The surface this nanobody covers is mostly beta strand, edged by loops, with charged side chains lying beside small and hydrophobic ones. It belongs to an EF-Tu-like domain-containing protein from Gammaproteobacteria. Every structure here is computed, and every effect reflects a model's assessment of the interface, not a measurement.

Target sequence: MLPEHREKILGVAEVREVFRSSKFGAAAGCMVVEGTIYRNKPIRVLRDDQVIFTGQLQSLRRYKEDVNEVRTGMECGLAVRGYDVEAGDKIEVFEIQEFARTI

Starting nanobody: QVQLVESGGGLVQAGGSLRLSCAASGSISSHASMGWYRQAPGKQRELVAAINSRGKTLYADSVKGRFTISRDNAKNTVYLQMNSLKPGDTAVYYCNLLQRVDDYFESYWGQGTQVTVSS

Folding the sequences together gives this model.
Amino acid sequence: MLPEHREKILGVAEVREVFRSSKFGAAAGCMVVEGTIYRNKPIRVLRDDQVIFTGQLQSLRRYKEDVNEVRTGMECGLAVRGYDVEAGDKIEVFEIQEFARTI
Amino acid sequence: QVQLVESGGGLVQAGGSLRLSCAASGSISSHASMGWYRQAPGKQRELVAAINSRGKTLYADSVKGRFTISRDNAKNTVYLQMNSLKPGDTAVYYCNLLQRVDDYFESYWGQGTQVTVSS
């Protein structure tokens, strides 16, 4: 049997504001609206419910501190490696889960 | 420091309208997003609408076409016009401001204003 891959959404952040930062380039001020945002998990960027980029975070911060996670209801600053986010983008953090294929 | 003062909540019959206001005072950045979240008893707080420093608006799917967010930058005030209200819109509505300060972001919440929609 060949493995089947599924993606589990771990968290969603909504981009509220964007500015250029000397340290991080284009940085996004976000509110976490679902689950948890993890610094070290893959992410998608969605615009109007369409996936427009897949990749990884460059940074994840609470106030002035780099952090590994931010939970729902909290604000965060983030940057996406290789993509300049815009207000209205959603950042979806996911993980890949493998399942044995059955008949 | 930023202070947020909400007004305009209340009791209204289904199909009616309300207009919420949120005035921000204090150290307001030129890179500030303002908006509303709502929370019904036993539910998670959810985004209703937001408008960023450049005028980009965001809406929850459940309110699109019924609610309109706008802002007056001279007054640091954001407005939510709520039309065609439904009992499911009953919640405490919280003003939120998320802004850039130096090289980080911070947010502030208002005290909340009750909106009750009777059938």
């Amino acid at each position: 049997m060949l493995p089947e891959h599924r993606e589990k959404i771990l968290g969603v952040a909504e981009v509220r504001e964007v500015f250029r930062s000397s340290k991080f380039g284009a940085a996004a001020g976000c509110m976490v609206v679902e689950g948890t945002i993890y610094r070290n998990k893959p992410i998608r960027v969605l615009r109007d419910d369409q996936v427009i980029f897949t990749g990884q975070l460059q940074s994840l911060r609470r106030y002035k501190e780099d952090v590994n996670e931010v939970r729902t209801g909290m604000e965060c600053g983030l940057a996406v490696r290789g993509y300049d986010v815009e207000a209205g983008d959603k950042i979806e953090v996911f993980e890949i889960q493998e399942f044995a294929r059955t008949i | 420091q930023v202070q947020l003062v909400e007004s305009g909540g209340g009791l209204v019959q289904a199909g009616g309208s309300l207009r919420l206001s949120c005035a921000a005072s204090g150290s307001i950045s030129s890179h500030a997003s303002m908006g509303w979240y709502r929370q019904a008893p036993g539910k998670q707080r959810e985004l209703v609408a937001a408008i960023n420093s450049r005028g980009k608006t965001l809406y929850a799917d459940s309110v699109k076409g019924r609610f309109t967010i706008s802002r007056d930058n001279a007054k640091n005030t954001v407005y939510l016009q709520m039309n065609s209200l439904k009992p499911g819109d009953t919640a405490v509505y919280y003003c939120n401001l998320l802004q850039r300060v130096d090289d980080y972001f911070e947010s502030y919440w208002g005290q909340g204003t009750q909106v009750t929609v009777s059938s």

Numbering runs sequentially along each chain, not by an antibody scheme. All mutations are in the nanobody, and each mutant is built on and compared with the parent, the best design so far.

## Mutant 1: across the loops

What comes of His31 to Ile, Leu58 to Ile and Arg100 to Lys? A large predicted loss. In the parent, His31 in CDR1 and Arg100 in CDR3 rest against target Phe19, while Leu58 in CDR2 covers target Gly88. The mutant cannot be placed reliably, leaving the cause open.

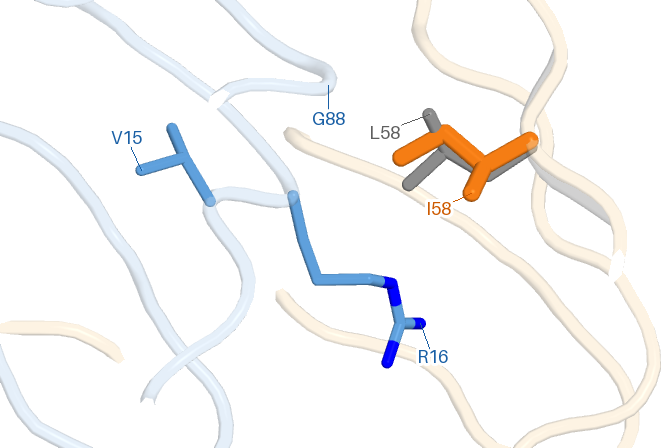
Leu58 to Ile on the parent's pose, with the old side chain gray, the new one orange, and target Val15, Arg16 and Gly88 blue. In every panel, a dashed line is a polar contact in that particular model; the text goes by what most predictions agree on, which may be fewer bonds.

## Mutant 2: arginines in CDR3

How do Leu98 to Arg, Arg100 to Ser and Tyr104 to Arg fare? They underperform badly in silico, with no dependable pose. Leu98 lies against target Arg16, Gly29 and Cys30, and Tyr104 against target Tyr63 and Lys64, so both new arginines may meet repelling positive charges.

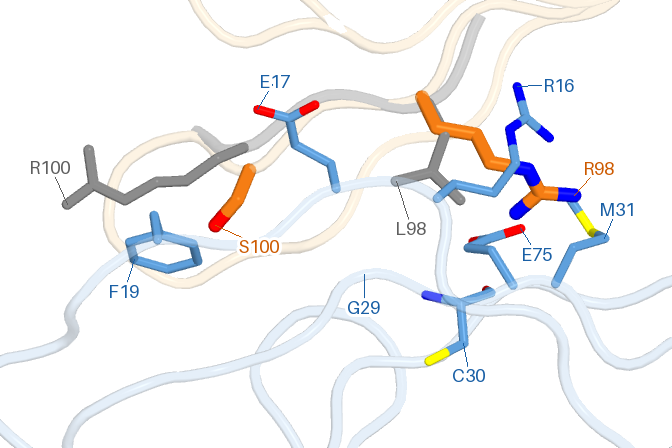
Leu98 to Arg and Arg100 to Ser, overlaid near target Arg16 and Phe19.

## Mutant 3: trading rings

What about Arg54 to Tyr, Phe105 to Ile and Ser107 to Asn? The predicted loss is large, and the pose uncertain. Arg54 has no steady contact, but Phe105 spreads over target Ala27, Ala28, Gly29 and Gly77, and Ser107 hydrogen-bonds to target Glu75. That patch of small residues may suit a flat ring better than branched isoleucine.

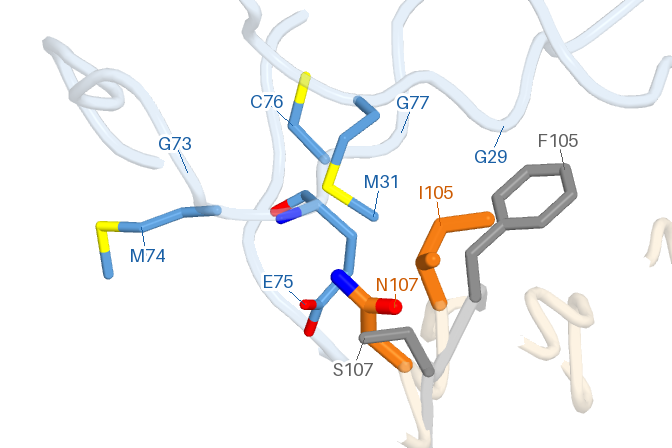
Phe105 to Ile and Ser107 to Asn, overlaid near target Gly29, Glu75 and Gly77.

## Mutant 4: moving charges

Do Leu98 to Lys, Arg100 to Leu and Ser107 to Arg help? No, the mutant falls far behind in silico. Arg107 could in principle pair with target Glu75, but Lys98 would put a like charge beside target Arg16. No trustworthy pose emerges to check either idea.

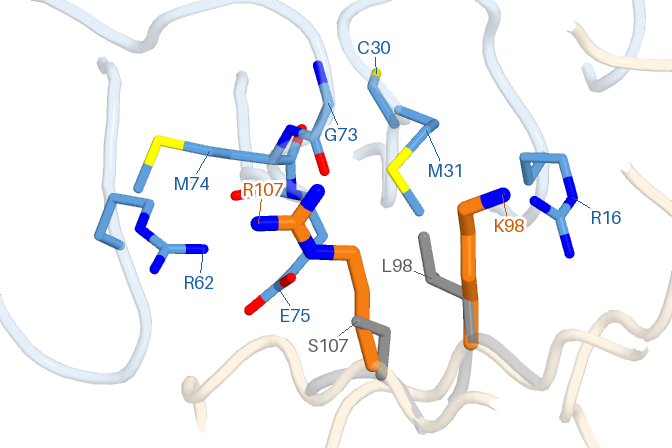
Leu98 to Lys and Ser107 to Arg, overlaid near target Arg16 and Glu75.

## Mutant 5: charges and a proline

And Asn52 to Arg, Leu98 to Lys and Phe105 to Pro? Another steep predicted loss, without a clear pose. Asn52 grazes target Arg16 and Leu98 leans on it, so repulsion is plausible. Proline also removes the Phe105 ring and restricts the CDR3 backbone.

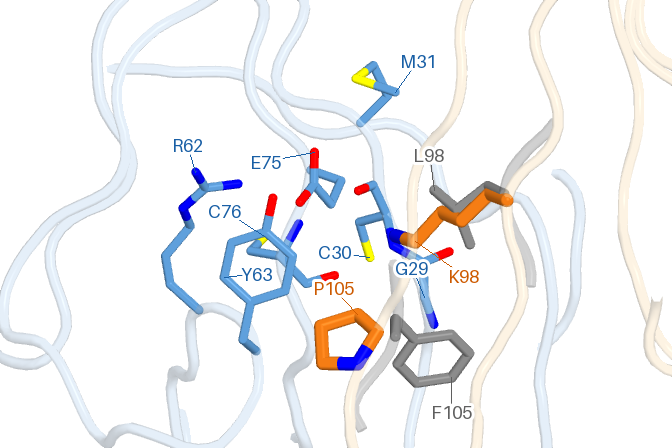
Phe105 to Pro and Leu98 to Lys, overlaid near target Gly29 and Cys30.

## Mutant 6: rearranging aromatics

What follows from Asn52 to Tyr, Tyr104 to His and Phe105 to Val? The mutant underperforms heavily in silico and has no settled placement. Smaller side chains at 104 and 105 probably cover less of the target around Tyr63 and Gly29, though the added bulk at 52 may also matter.

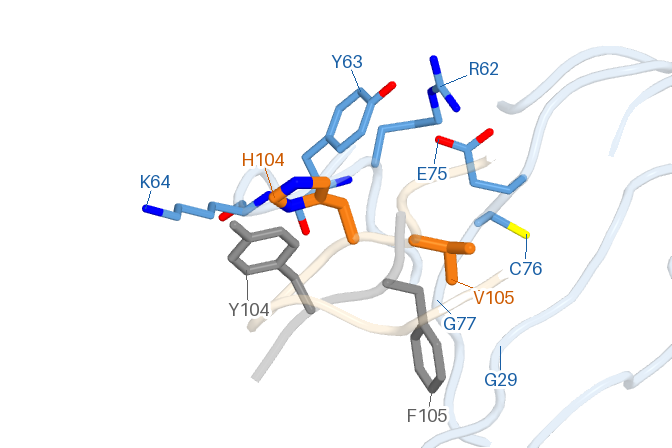
Phe105 to Val and Tyr104 to His, overlaid near target Gly29, Tyr63 and Lys64.

## Mutant 7: larger side chains

What do Ser33 to Gln, Gly35 to Trp and Asn52 to Trp bring? A large predicted loss, with no reliable complex. All three positions border target Arg16, to which Ser33 hydrogen-bonds. Enlarging them together probably fills the space that arginine needs.

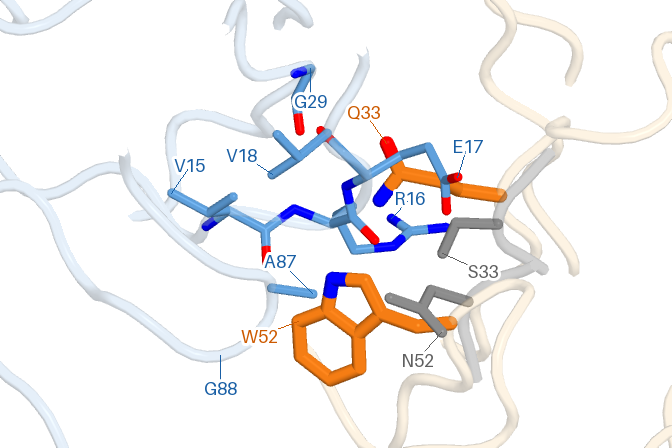
Ser33 to Gln and Asn52 to Trp, overlaid near target Arg16 and Glu17.

## Mutant 8: position 33

How does Ser33 to Arg do alone? It underperforms in silico. The pose is uncertain, but a small hydrogen-bonding partner of target Arg16 becomes a long side chain of like charge, suggesting crowding, repulsion or both.

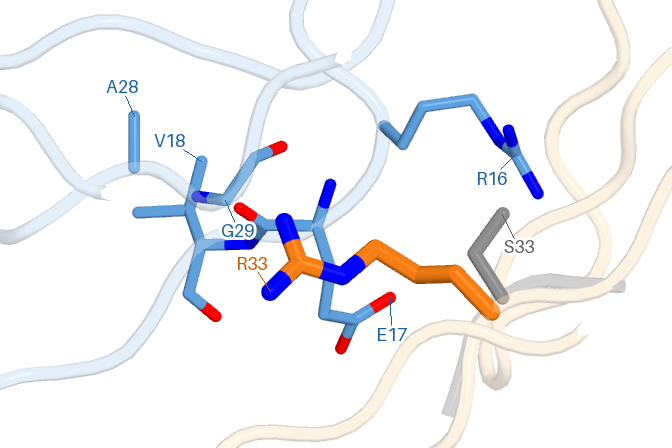
Ser33 to Arg, overlaid near target Arg16 and Glu17.

## Mutant 9: CDR1 and CDR2

What about His31 to Ile, Met34 to Leu and Leu58 to Ser? They give a predicted gain, and this mutant becomes the parent. Ile31 keeps the contact with target Phe19, a natural hydrophobic partner, and also reaches target Glu17. Leu34, like the methionine, only grazes target Arg16, and Ser58 loosens the contact with target Gly88.

Elsewhere, binder Ser33 and Asn96 add hydrogen bonds to target Arg16, and binder Lys56 swaps packing on target Ala87 for a bond to its backbone. No single mutation can claim the gain.

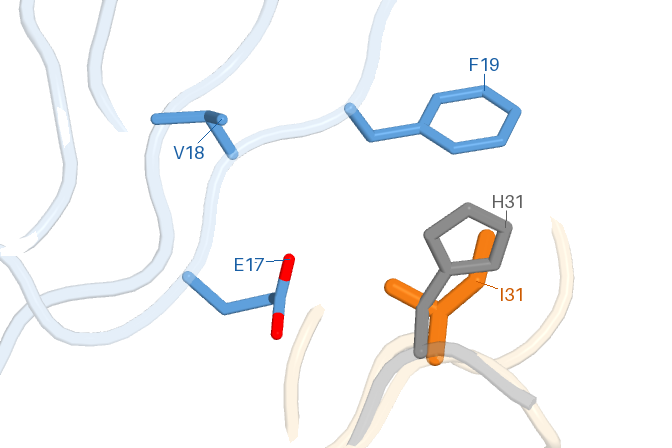
His31 to Ile beside target Glu17, Val18 and Phe19.

## Mutant 10: position 98

What does Leu98 to Phe do by itself? It causes a large predicted loss and leaves no convincing pose. Both side chains are hydrophobic, so the site against target Arg16, Gly29 and Cys30 seems sensitive to size and shape.

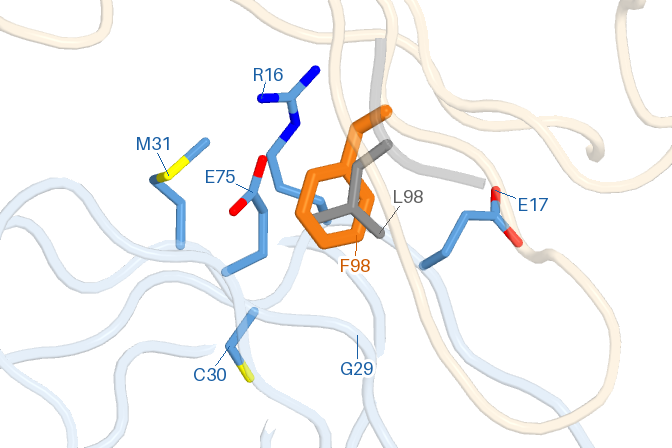
Leu98 to Phe beside target Arg16, Gly29 and Cys30.

## Mutant 11: an acid in CDR3

How do Leu97 to Pro, Leu98 to Asp and Tyr104 to Ser fare? They underperform severely in silico, with no dependable placement. Aspartate might complement target Arg16, but it gives up leucine's nonpolar surface. The neighboring proline may also distort the base of CDR3.

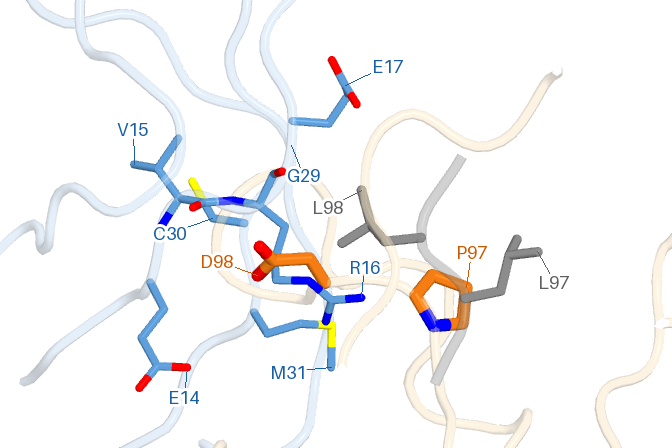
Leu98 to Asp and Leu97 to Pro, overlaid near target Arg16 and Cys30.

## Mutant 12: CDR2 and CDR3

What comes of Ser58 to Ile, Arg100 to Lys and Tyr104 to Gly? The predicted loss is large. These positions face target Gly88, Phe19 and Tyr63 respectively, but the new contacts are unresolved. Ile58 and Lys100 also appear in mutant 1, which casts suspicion on them without isolating either.

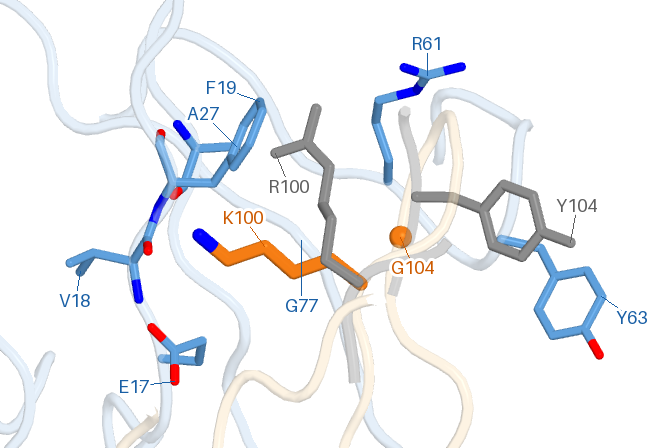
Tyr104 to Gly and Arg100 to Lys, overlaid near target Phe19 and Tyr63.

## Mutant 13: along CDR3

Do Tyr104 to Glu, Phe105 to Tyr and Ser107 to Asn help? They bring a sharp predicted loss and an uncertain pose. Tyrosine's hydroxyl may fit poorly where Phe105 meets target Ala28 and Gly29, and Asn107 may not reproduce serine's bond to target Glu75.

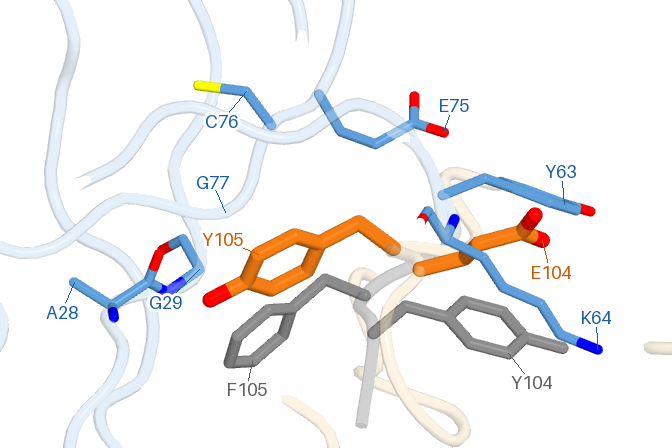
Phe105 to Tyr and Tyr104 to Glu, overlaid near target Ala28, Gly29 and Lys64.

## Mutant 14: one mutation per loop

And Ala32 to Asn, Ser58 to Leu and Arg100 to Tyr? This mutant far outperforms the parent in silico and replaces it. Where Ala32 only brushes target Glu17, Asn32 makes a backbone hydrogen bond. Leu58 restores packing on target Gly88, and Tyr100 gives target Phe19 an aromatic partner in place of a charged one.

Binder Leu98 also reaches target Glu75, while binder Ser33 and Ser53 each lose a hydrogen bond. Any of the three mutations could drive the gain.

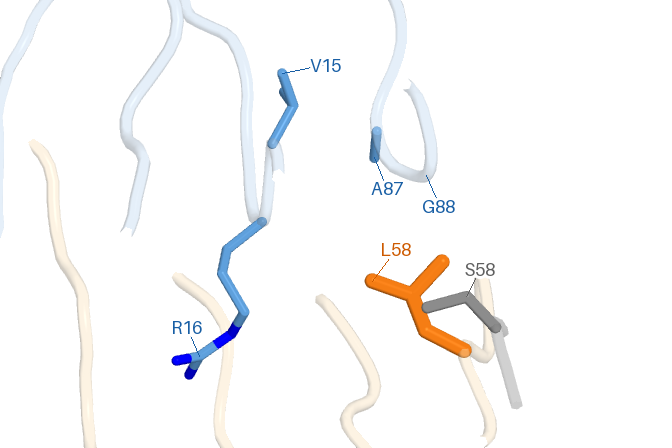
Ser58 to Leu beside target Ala87 and Gly88.

## Mutant 15: aliphatic positions

What follows from Ile31 to Leu, Leu34 to Arg and Leu98 to Ala? A large predicted loss, with no reliable pose. Alanine is probably too short to span target Arg16, Gly29 and Glu75 as Leu98 does. Position 34 usually points into a nanobody's core, where arginine could disturb the fold.

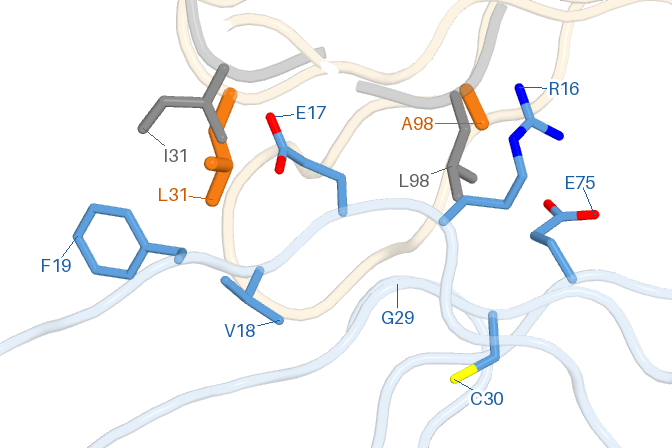
Leu98 to Ala and Ile31 to Leu, overlaid near target Arg16, Phe19 and Glu75.

## Mutant 16: position 104

How does Tyr104 to Gly do alone? It yields a predicted gain and is carried forward. Packing on target Tyr63 and Lys64 mostly disappears, and binder Glu106 leaves Tyr63, but binder Val101 gains a backbone hydrogen bond to that tyrosine. Glycine's flexibility may let the loop settle differently. This suggests that mutant 12 suffers from its other mutations, although the parents differ.

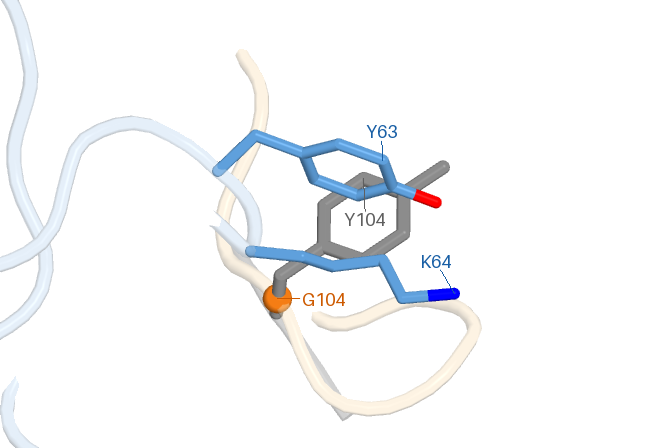
Tyr104 to Gly beside target Tyr63 and Lys64.

## Mutant 17: two rings and a serine

What about Leu34 to Phe, Arg54 to Ser and Leu98 to Phe? The mutant underperforms in silico. Ser54 loses the salt bridge that Arg54 makes to target Glu17 in this parent, while position 34 still hardly touches the target. Phe98 adds contact with target Met31, yet binder Asn32 and Asn96 lose backbone hydrogen bonds. Extra packing apparently does not repay the lost polar contacts.

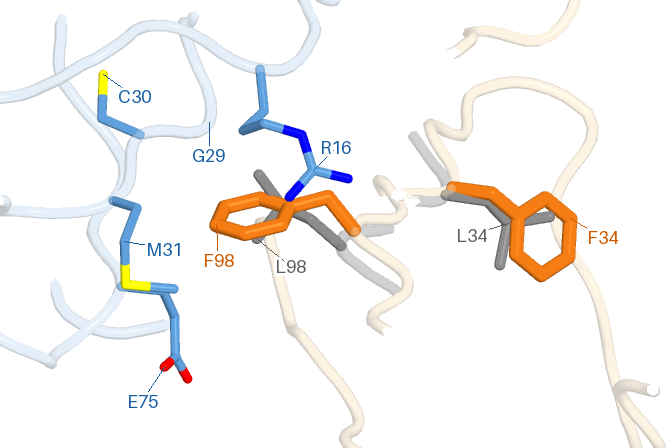
Leu98 to Phe and Leu34 to Phe, with target Arg16, Met31 and Glu75.

## Mutant 18: position 52

Does Asn52 to His make a difference? It is roughly a tie in silico, so the parent stays. Histidine keeps the packing against target Glu17 but drops the hydrogen bond, which may be dispensable because binder Asn32, Ser53 and Arg54 also engage that glutamate.

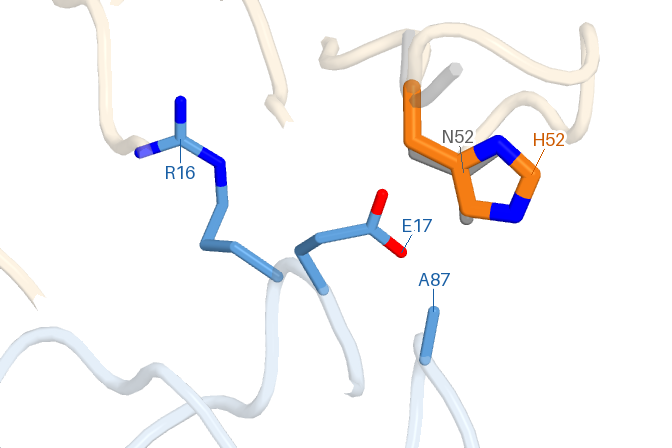
Asn52 to His beside target Arg16, Glu17 and Ala87.

## What the predictions favor

The best design is mutant 16, which far outperforms the start in silico. It carries His31 to Ile, Ala32 to Asn, Met34 to Leu, Arg100 to Tyr and Tyr104 to Gly.

Its sequence: QVQLVESGGGLVQAGGSLRLSCAASGSISSINSLGWYRQAPGKQRELVAAINSRGKTLYADSVKGRFTISRDNAKNTVYLQMNSLKPGDTAVYYCNLLQYVDDGFESYWGQGTQVTVSS

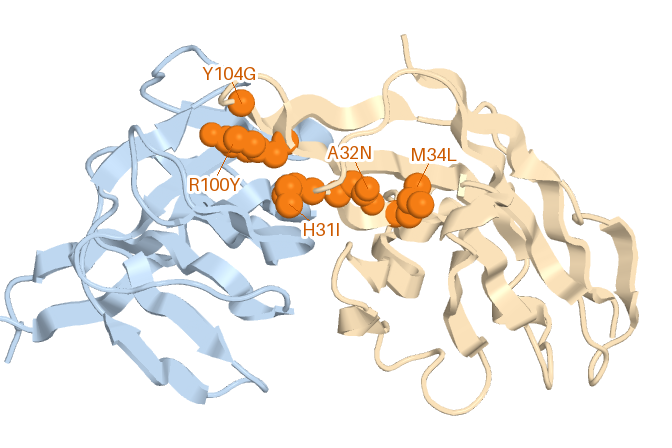
The final complex, with the target pale blue, the binder pale orange and the changed side chains as orange spheres.

The modelled interface centers on target Arg16 and Glu17. Around Arg16, the predictions favor neutral hydrogen-bonding partners, namely binder Ser33, Tyr37 and Asn96, with leucine at 98 alongside. Glu17 takes hydrogen bonds from CDR1 and CDR2 and a salt bridge from binder Arg54.

Around that center, they favor hydrophobic cover: Ile31 and Tyr100 on target Phe19, Leu58 on target Gly88, Phe105 over target Ala27 through Gly29, and Trp109 on target Met31. A small polar Ser107 suits target Glu75, and glycine is preferred to tyrosine at binder position 104.

The clearest things to avoid in the binder are arginine at 33 and phenylalanine at 98, each a predicted loss alone. Every other mutant that replaces Leu98, Phe105 or Ser107 also underperforms in silico, so those residues are best kept, although that evidence comes only from combined mutations.